# A nanobody on the helical face of a Sphingobium YCII-related protein

The surface covered by this nanobody was a largely helical patch on a YCII-related domain-containing protein from Sphingobium, where leucines, alanines and a proline lay among polar side chains.

Target sequence: MGTFVFEALDRPGMEARRLQARDLHRAYIRNTPTGMRCVLGGPLRERADGPMHGTLLVFEADNADDVRTFMANDPYQLADLFEMVTVWEWSLGLGHIVVG

Starting nanobody: EVQLVESGGGLVQAGGSLRLSCVASGITISGSLMAWYRQPPGNERDWVATIYKDKTNYADSVKGRFTVSRDNAKNTLYLQMNSLEPEDTATYYCWDVTRNIWGQGTLVTVSS

Backbone model:
């Protein structure tokens, strides 16, 4: 059991398509397999007032490959939004996750 | 020449059932993530259901009442809607999410 960051950056011009698929994506990541949970997530922007440009999600899971396998069928992935996808192992060093 | 065409909408009494169809032409939908959305009068378009291969997912508001399915031989997506309620009144759209192609919509009106 560990903590993993799913980081994805969109292809250019994908904000409208991302918004259209948002509910599908949100429903998908809330319905995880046993032993996996998405604990934190949201869109990435270059600027606070700019367009969405990617996705960052934090998972509790057994290993990074389980996250990669699960996210291969994420609606954003299947809609071909992403130019780059990376899964990182992560340790919380400062702060607290508030699940709300 | 690529299009999705919904049909099967109409007026139905609360508690009734309808089956919507979405027929694809110019593309084959078997490999796509397919979705149903609905737009209630005066509101935003809301997600209803998805199907990818043999896996389905549903919005909480329709789970247990609606079933999405696909007939690959007929290149057709279906939505079986049971136990309909007035709040299900909307224009229903199919969407090939993978190819980003929408249908024109079919109106469902549920009267009490």
């Amino acid at each position: 059991m560990g903590t993993f960051v799913f980081e994805a950056l969109d292809r250019p011009g994908m904000e409208a398509r991302r918004l259209q698929a948002r509910d599908l994506h949100r429903a998908y990541i809330r319905n995880t397999p046993t032993g996996m949970r998405c604990v934190l997530g949201g869109p990435l922007r270059e600027r606070a007032d700019g367009p969405m440009h990617g996705t960052l999600l934090v998972f509790e899971a057994d290993n990074a490959d389980d996250v990669r396998t699960f996210m291969a069928n994420d609606p954003y992935q299947l809609a071909d939004l992403f130019e780059m996808v990376t899964v990182w192992e992560w340790s919380l060093g400062l702060g607290h996750i508030v699940v709300g | 020449e690529v299009q999705l065409v919904e049909s099967g909408g109409g007026l139905v009494q609360a508690g009734g059932s309808l089956r919507l169809s979405c027929v694809a032409s110019g593309i084959t939908i078997s490999g796509s993530l397919m979705a149903w959305y609905r737009q209630p009068p005066g509101n935003e378009r809301d997600w209803v259901a998805t199907i990818y291969k043999d896996k389905t997912n549903y919005a909480d508001s329709v789970k247990g009442r609606f079933t999405v399915s696909r007939d690959n031989a007929k290149n057709t997506l279906y939505l079986q809607m049971n136990s309909l309620e007035p709040e299900d009144t909307a224009t229903y759209y199919c969407w090939d999410v993978t190819r980003n192609i929408w249908g024109q919509g079919t109106l469902v009106t549920v009267s009490s």

Numbering runs sequentially along each chain and follows no antibody scheme. All structures and outcomes here were computed, and none was checked by experiment.

At the start, the binder's Leu33 in CDR1 and Tyr52 in CDR2 covered the target's Asn73, Pro75 and Leu78. Framework residues Tyr37 and Trp47, with Thr50 of CDR2, gathered around the target's Leu24, while CDR3 faced Arg17, Gln20 and Ala21. A script chose the replacements, making each step on the best design so far.

## The loops facing Leu78, Tyr28 and Arg17

As far as predicted binding went, the first step, Y52H in CDR2, was detrimental. The binder's tyrosine had packed against the target's Asn73 and Leu78, and with histidine there was no reliable pose. A smaller, more polar ring probably covered the leucine less well.

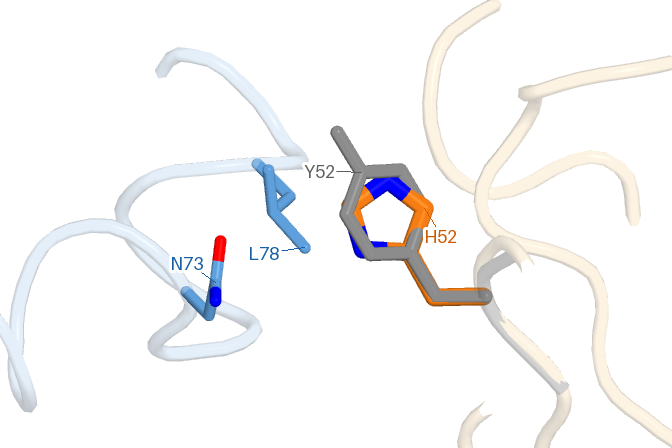
Y52H laid onto the earlier pose beside Asn73 and Leu78, with the old side chain gray, the new one orange and target residues blue. These views use one predicted model apiece and draw its polar contacts as dashes; the text follows the consensus of the predictions, so the two can differ.

In the next step, L33D in CDR1 lowered predicted binding. Leu33 had rested on the target's Pro75 and Leu78, whereas the aspartate variant could not be placed with confidence. Neither partner's side chain can compensate a buried carboxylate, which likely explained the loss.

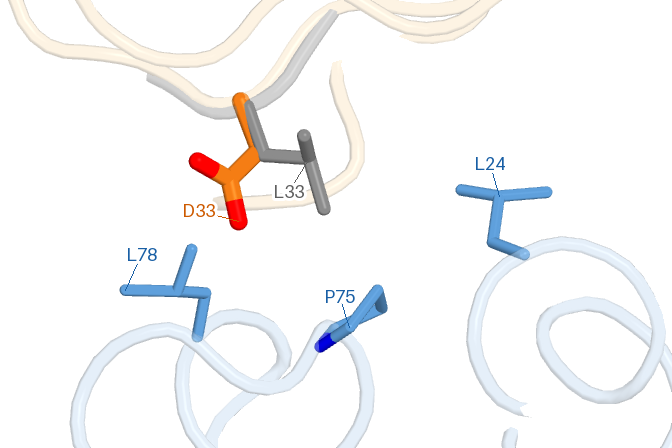
L33D superimposed on the earlier pose, near the target's Leu24, Pro75 and Leu78.

Relative to the starting design, N57W in CDR2 with N100S in CDR3 weakened the modelled association. The binder's Asn57 had only grazed the target's Ala27, Tyr28 and Asn31, and Asn100 had packed on Arg17. The variant's pose was uncertain, and the cost of a bulky indole could not be separated from that of a shorter serine.

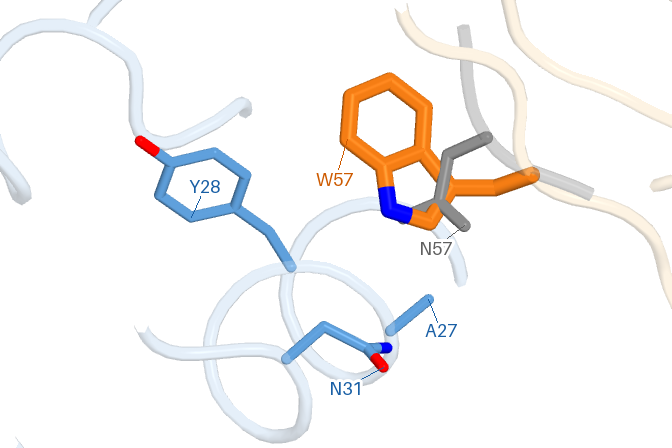
N57W beside the target's Ala27, Tyr28 and Asn31.

When Y52H and the CDR3 replacement V97A went in together, predicted affinity fell. The binder's Val97 had hydrogen-bonded to the target's Arg17 through its backbone, which alanine could in principle also do, but no dependable pose emerged. Histidine had already been unfavorable alone, so this said little about alanine.

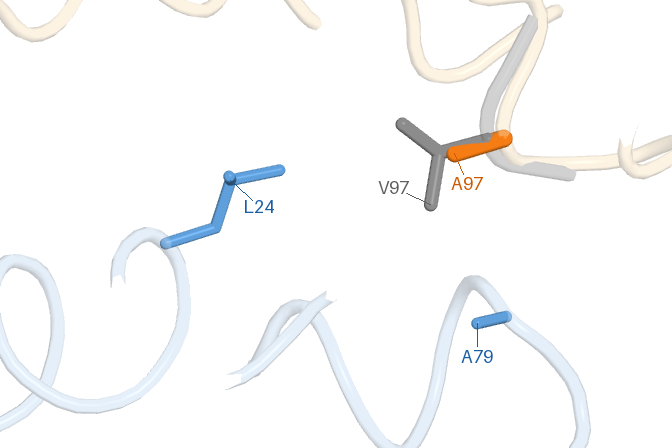
V97A laid onto the earlier pose, with the target's Leu24 and Ala79.

V97E, applied alone, yielded a looser binder in the prediction. Valine's backbone bond to Arg17 gave way to an unsettled pose. An acid might seem a natural partner for the target's arginine, but that bond had not involved the valine side chain, and glutamate may have brought charge too close to the nonpolar Leu24 and Ala79.

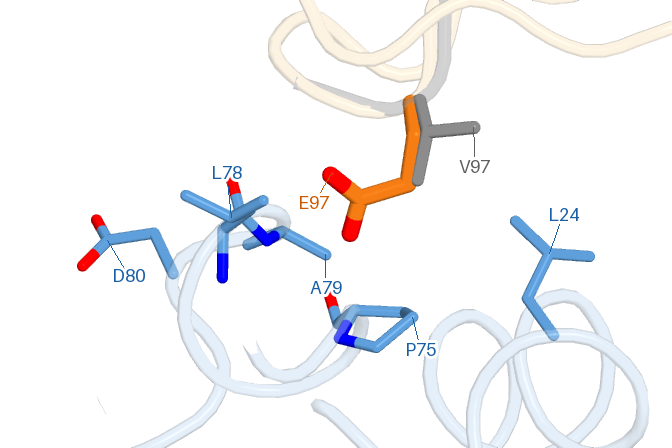
V97E superimposed on the earlier pose, among the target's Leu24, Pro75, Leu78, Ala79 and Asp80.

With L33F and Y52E included, the binder was expected to underperform the starting design. Both original residues had leaned on the target's Leu78, and the variant had no convincing placement. Phenylalanine might have crowded the site, or glutamate might have been a poor substitute for an aromatic face.

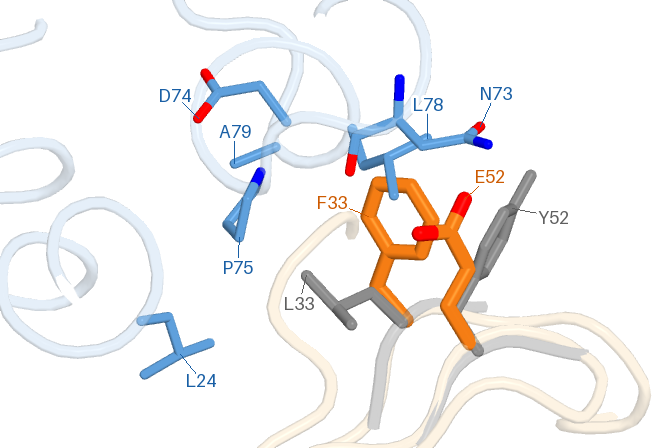
L33F and Y52E laid onto the earlier pose, facing the target's Leu24, Asn73, Pro75 and Leu78.

For computed binding, L33S with Y52R was detrimental. The packing of these binder positions on Asn73, Pro75 and Leu78 was again replaced by an uncertain pose. A small hydroxyl and a flexible cation plausibly offered too little nonpolar surface, though neither could be blamed individually. The starting sequence remained the best design so far.

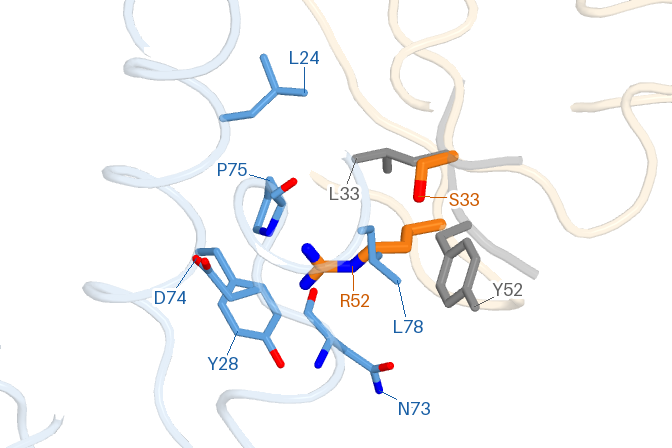
L33S and Y52R superimposed on the earlier pose, near the target's Leu24, Tyr28, Asn73, Pro75 and Leu78.

## CDR2 between Asn73 and Tyr28

Here Y52W with N57Y raised predicted binding, and both were carried forward. The binder's Trp52 kept tyrosine's packing on the target's Asn73 and Leu78 and added a hydrogen bond to Asn73, as an indole NH is equipped to do. Tyr57 lay against Ala27, Tyr28 and Asn31, which asparagine had hardly reached. Both changes made chemical sense, but the gain belonged to the pair.

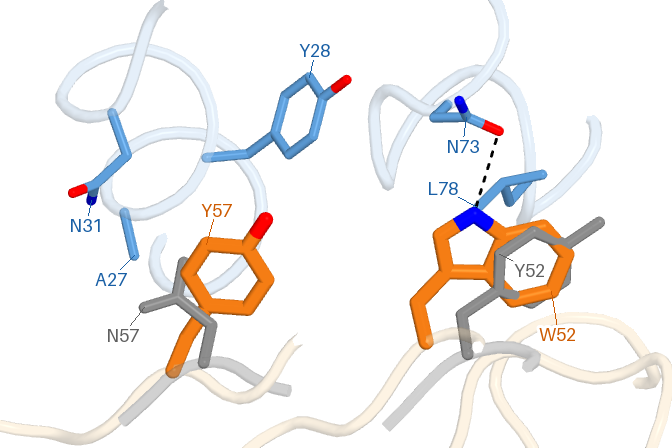
Y52W and N57Y with the target's Ala27, Tyr28, Asn31, Asn73 and Leu78.

## The contacts at Pro75 and Arg17

Compared with this new best design so far, L33M with N100D greatly weakened the predicted association. The binder's Leu33 had by then been touching the target's Leu24 as well as Pro75 and Leu78, and Asn100 still lay on Arg17. The variant could not be positioned reliably. Methionine preserved hydrophobicity but gave up leucine's branched shape, while aspartate introduced a charge.

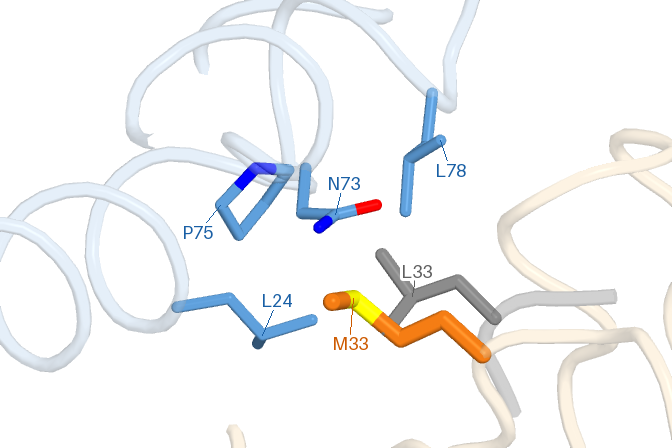
L33M among the target's Leu24, Asn73, Pro75 and Leu78.

When N100D was put in alone, modelled affinity fell, though less steeply. Asparagine's packing on the target's Arg17 was lost to an ill-defined pose, so there was no evidence of the salt bridge one might have anticipated. The contacts did not explain why. The milder loss suggested that methionine had added a cost of its own in the previous step.

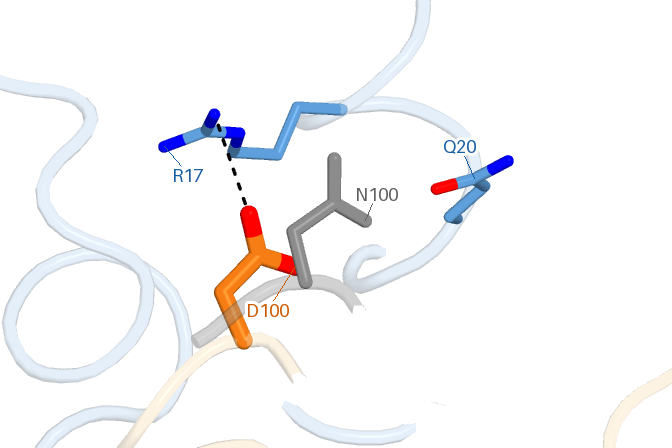
N100D next to the target's Arg17 and Gln20.

## Around Leu24 and Ala79

T50A in CDR2 yielded a tighter predicted binder and was kept. Alanine packed on the target's Leu24 just as threonine had, while the binder's Tyr37 lost its contact with Leu24 and Tyr57 its contact with Asn31. The contacts therefore did not account for the gain. Possibly a small side chain without a hydroxyl sat more comfortably against the leucine.

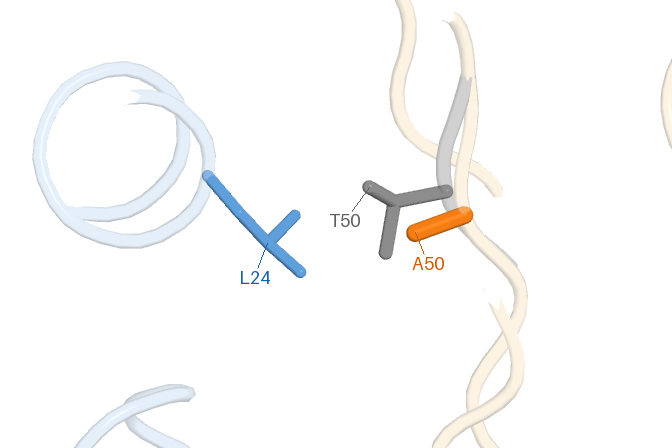
T50A against the target's Leu24.

With V97Y included, the binder was predicted to fall far short of the best design so far. Val97 had come to rest on the target's Ala79. Tyrosine reached Ala21, Leu24 and Pro75 too, hydrogen-bonded to the Pro75 backbone and restored the backbone bond to Arg17, and the binder's Lys53 gained a bond to Asn73. However, Leu33 came off Leu78 and Ala50 came off Leu24. The large ring may have won its contacts by displacing more valuable nonpolar packing.

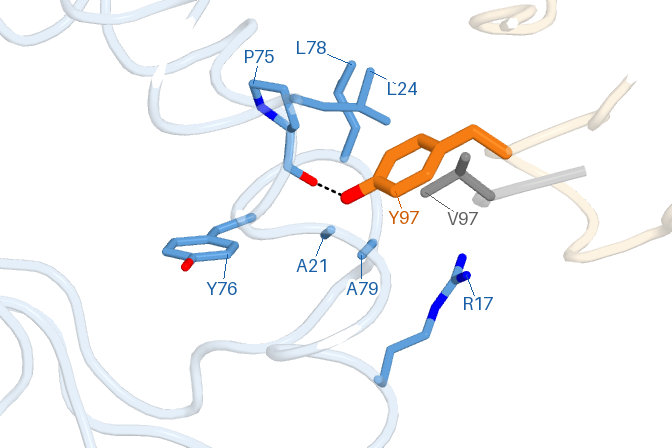
V97Y surrounded by the target's Arg17, Ala21, Leu24, Pro75, Leu78 and Ala79.

In terms of expected binding, N100K was severely detrimental. The binder's asparagine had packed on the target's Arg17, and lysine left no trustworthy pose. Repulsion between positive charges was possible, but aspartate had also lost ground, so a preference for a compact neutral amide fitted the results better.

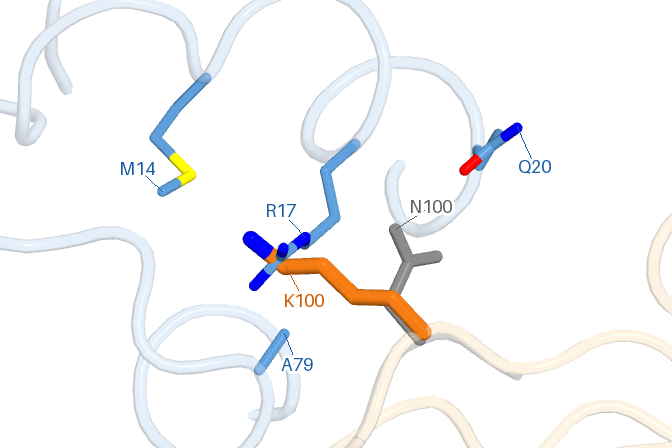
N100K laid onto the earlier pose, near the target's Met14, Arg17, Gln20 and Ala79.

## The helix carrying Leu24 and Tyr28

In this step, A50D with Y57Q sharply lowered predicted binding. The binder's Ala50 had touched the target's Leu24 and Tyr57 had packed on Tyr28; afterwards the pose was unresolved. A carboxylate against leucine and the loss of an aromatic contact were both plausible causes.

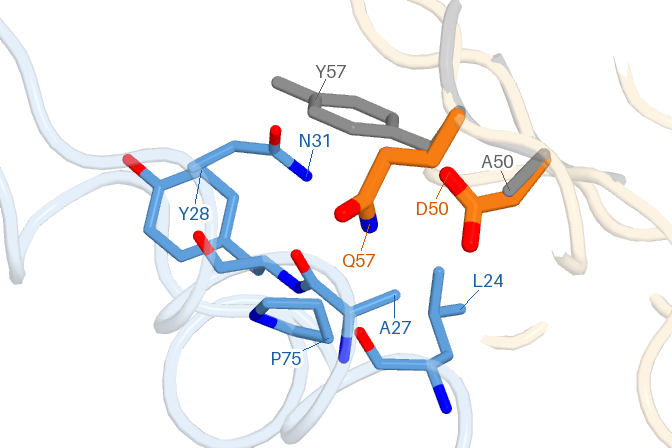
A50D and Y57Q superimposed on the earlier pose, with the target's Leu24, Ala27, Tyr28, Asn31 and Pro75.

Against the best design so far, Y57E weakened the computed association. Glutamate traded tyrosine's packing on the target's Tyr28 for a hydrogen bond to Asn31. The binder's Trp52 picked up contacts with Tyr28 and Pro75, and bonded to the backbone of Asn73 in place of its earlier bond to that residue. These rearrangements apparently did not make up for the missing ring.

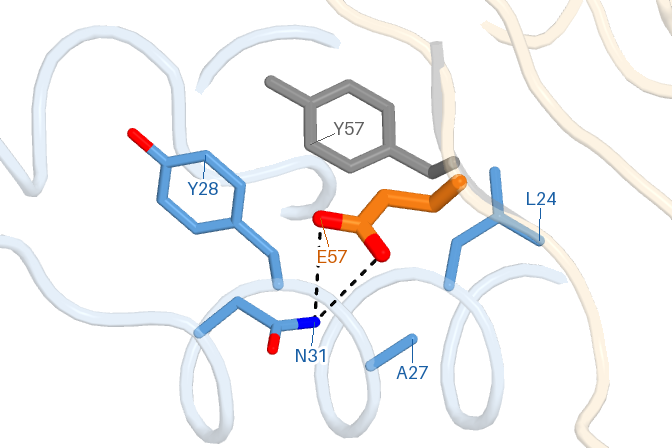
Y57E beside the target's Leu24, Ala27, Tyr28 and Asn31.

## CDR3 at Leu78

When T98Q was introduced into CDR3, predicted affinity rose, and the replacement was carried forward. Threonine had hydrogen-bonded to the backbone of the target's Leu78, whereas glutamine packed against that residue. Its longer side chain may have covered some of the leucine while leaving the amide in water, which could be worth more than a bond that solvent can readily replace.

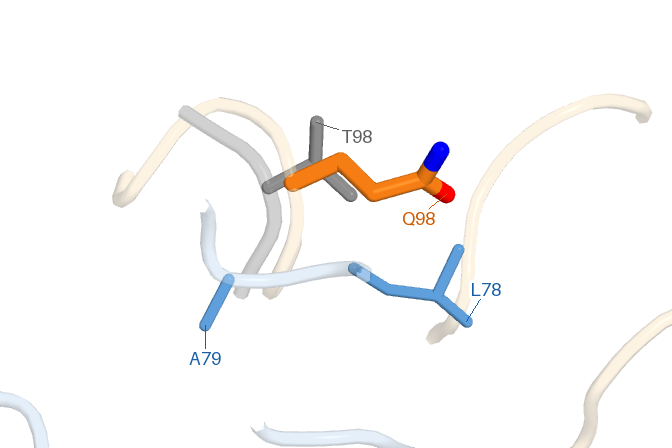
T98Q beside the target's Leu78 and Ala79.

## CDR1 and CDR2 across both helical stretches

K53D with Y57N, both in CDR2, yielded a much looser binder in the model. The binder's Lys53 had only brushed the target's Asn73, while Tyr57 had packed on Tyr28, and the variant found no secure pose. Returning to asparagine removed the ring, but the charge reversal at position 53 could also have contributed.

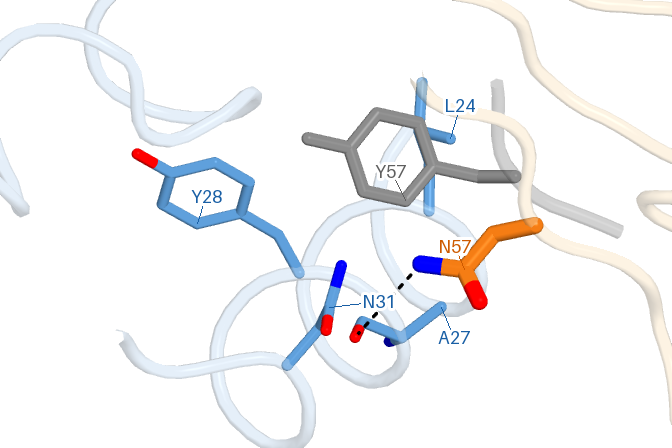
Y57N near the target's Leu24, Ala27, Tyr28 and Asn31.

With L33I and Y57L in place, the binder was expected to trail the best design so far by a wide margin. Ile33 retained leucine's contacts with the target's Leu24, Pro75 and Leu78, and Leu57 touched Ala27 and Asn31 as well as Tyr28. The binder's Trp52, however, lost its hydrogen bond to Asn73. That hinted at a subtle misfit, although the contacts hardly explained so large a drop or showed which replacement caused it.

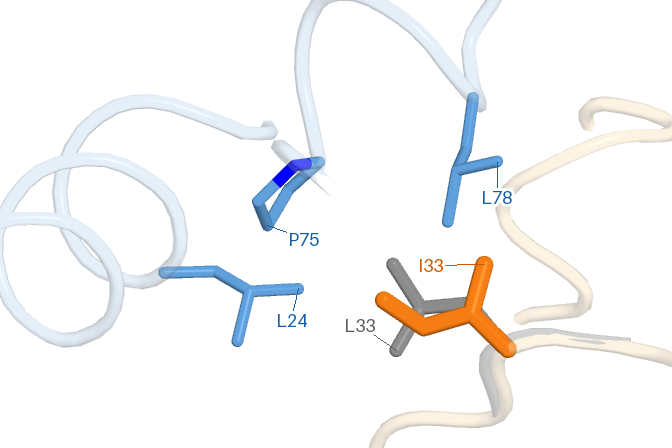
L33I against the target's Leu24, Pro75 and Leu78.

## The interface as a whole

The best design overall carried T50A, Y52W, N57Y and T98Q. It was predicted to bind far better than the starting nanobody, with moderate confidence in the modelled interface.

Final sequence: EVQLVESGGGLVQAGGSLRLSCVASGITISGSLMAWYRQPPGNERDWVAAIWKDKTYYADSVKGRFTVSRDNAKNTLYLQMNSLEPEDTATYYCWDVQRNIWGQGTLVTVSS

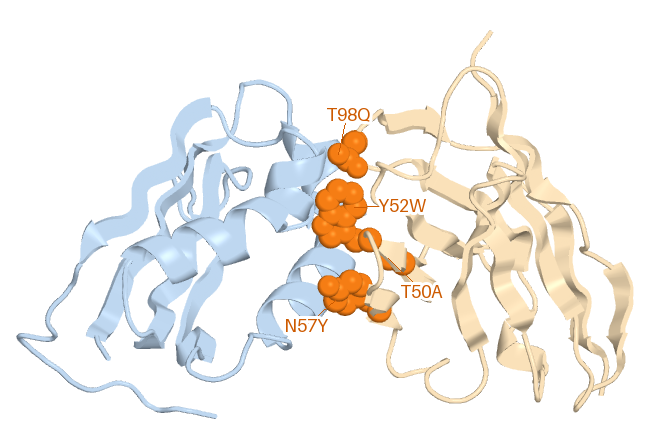
The final complex, with the target pale blue, the binder pale orange and side chains that differ from the start as orange spheres.

The predictions favored close nonpolar packing on the target's Leu24, Pro75 and Leu78, flanked by aromatic residues. On the binder, that meant leucine at 33, a small alanine at 50 and a compact valine at 97 against the target's Ala79. Tryptophan at 52, bonded to Asn73, and tyrosine at 57, lying on Tyr28, were favored as a pair. Neutral amides suited the CDR3 edge, with Gln98 on Leu78 and Asn100 on Arg17. The binder's Tyr37, Trp47, Trp95 and Trp102 covered the helix from Gln20 to Ala27, but were never varied.

The predictions argued against acids at 33, 57, 97 and 100, lysine at 100, histidine at 52 and a bulky ring at 97. Even conservative replacements of Leu33 fared poorly, though these were only tried in pairs. Added contacts were an unreliable guide, and the models favored side chains that fitted without disturbing the packing on the two leucines or the bond from Trp52 to Asn73.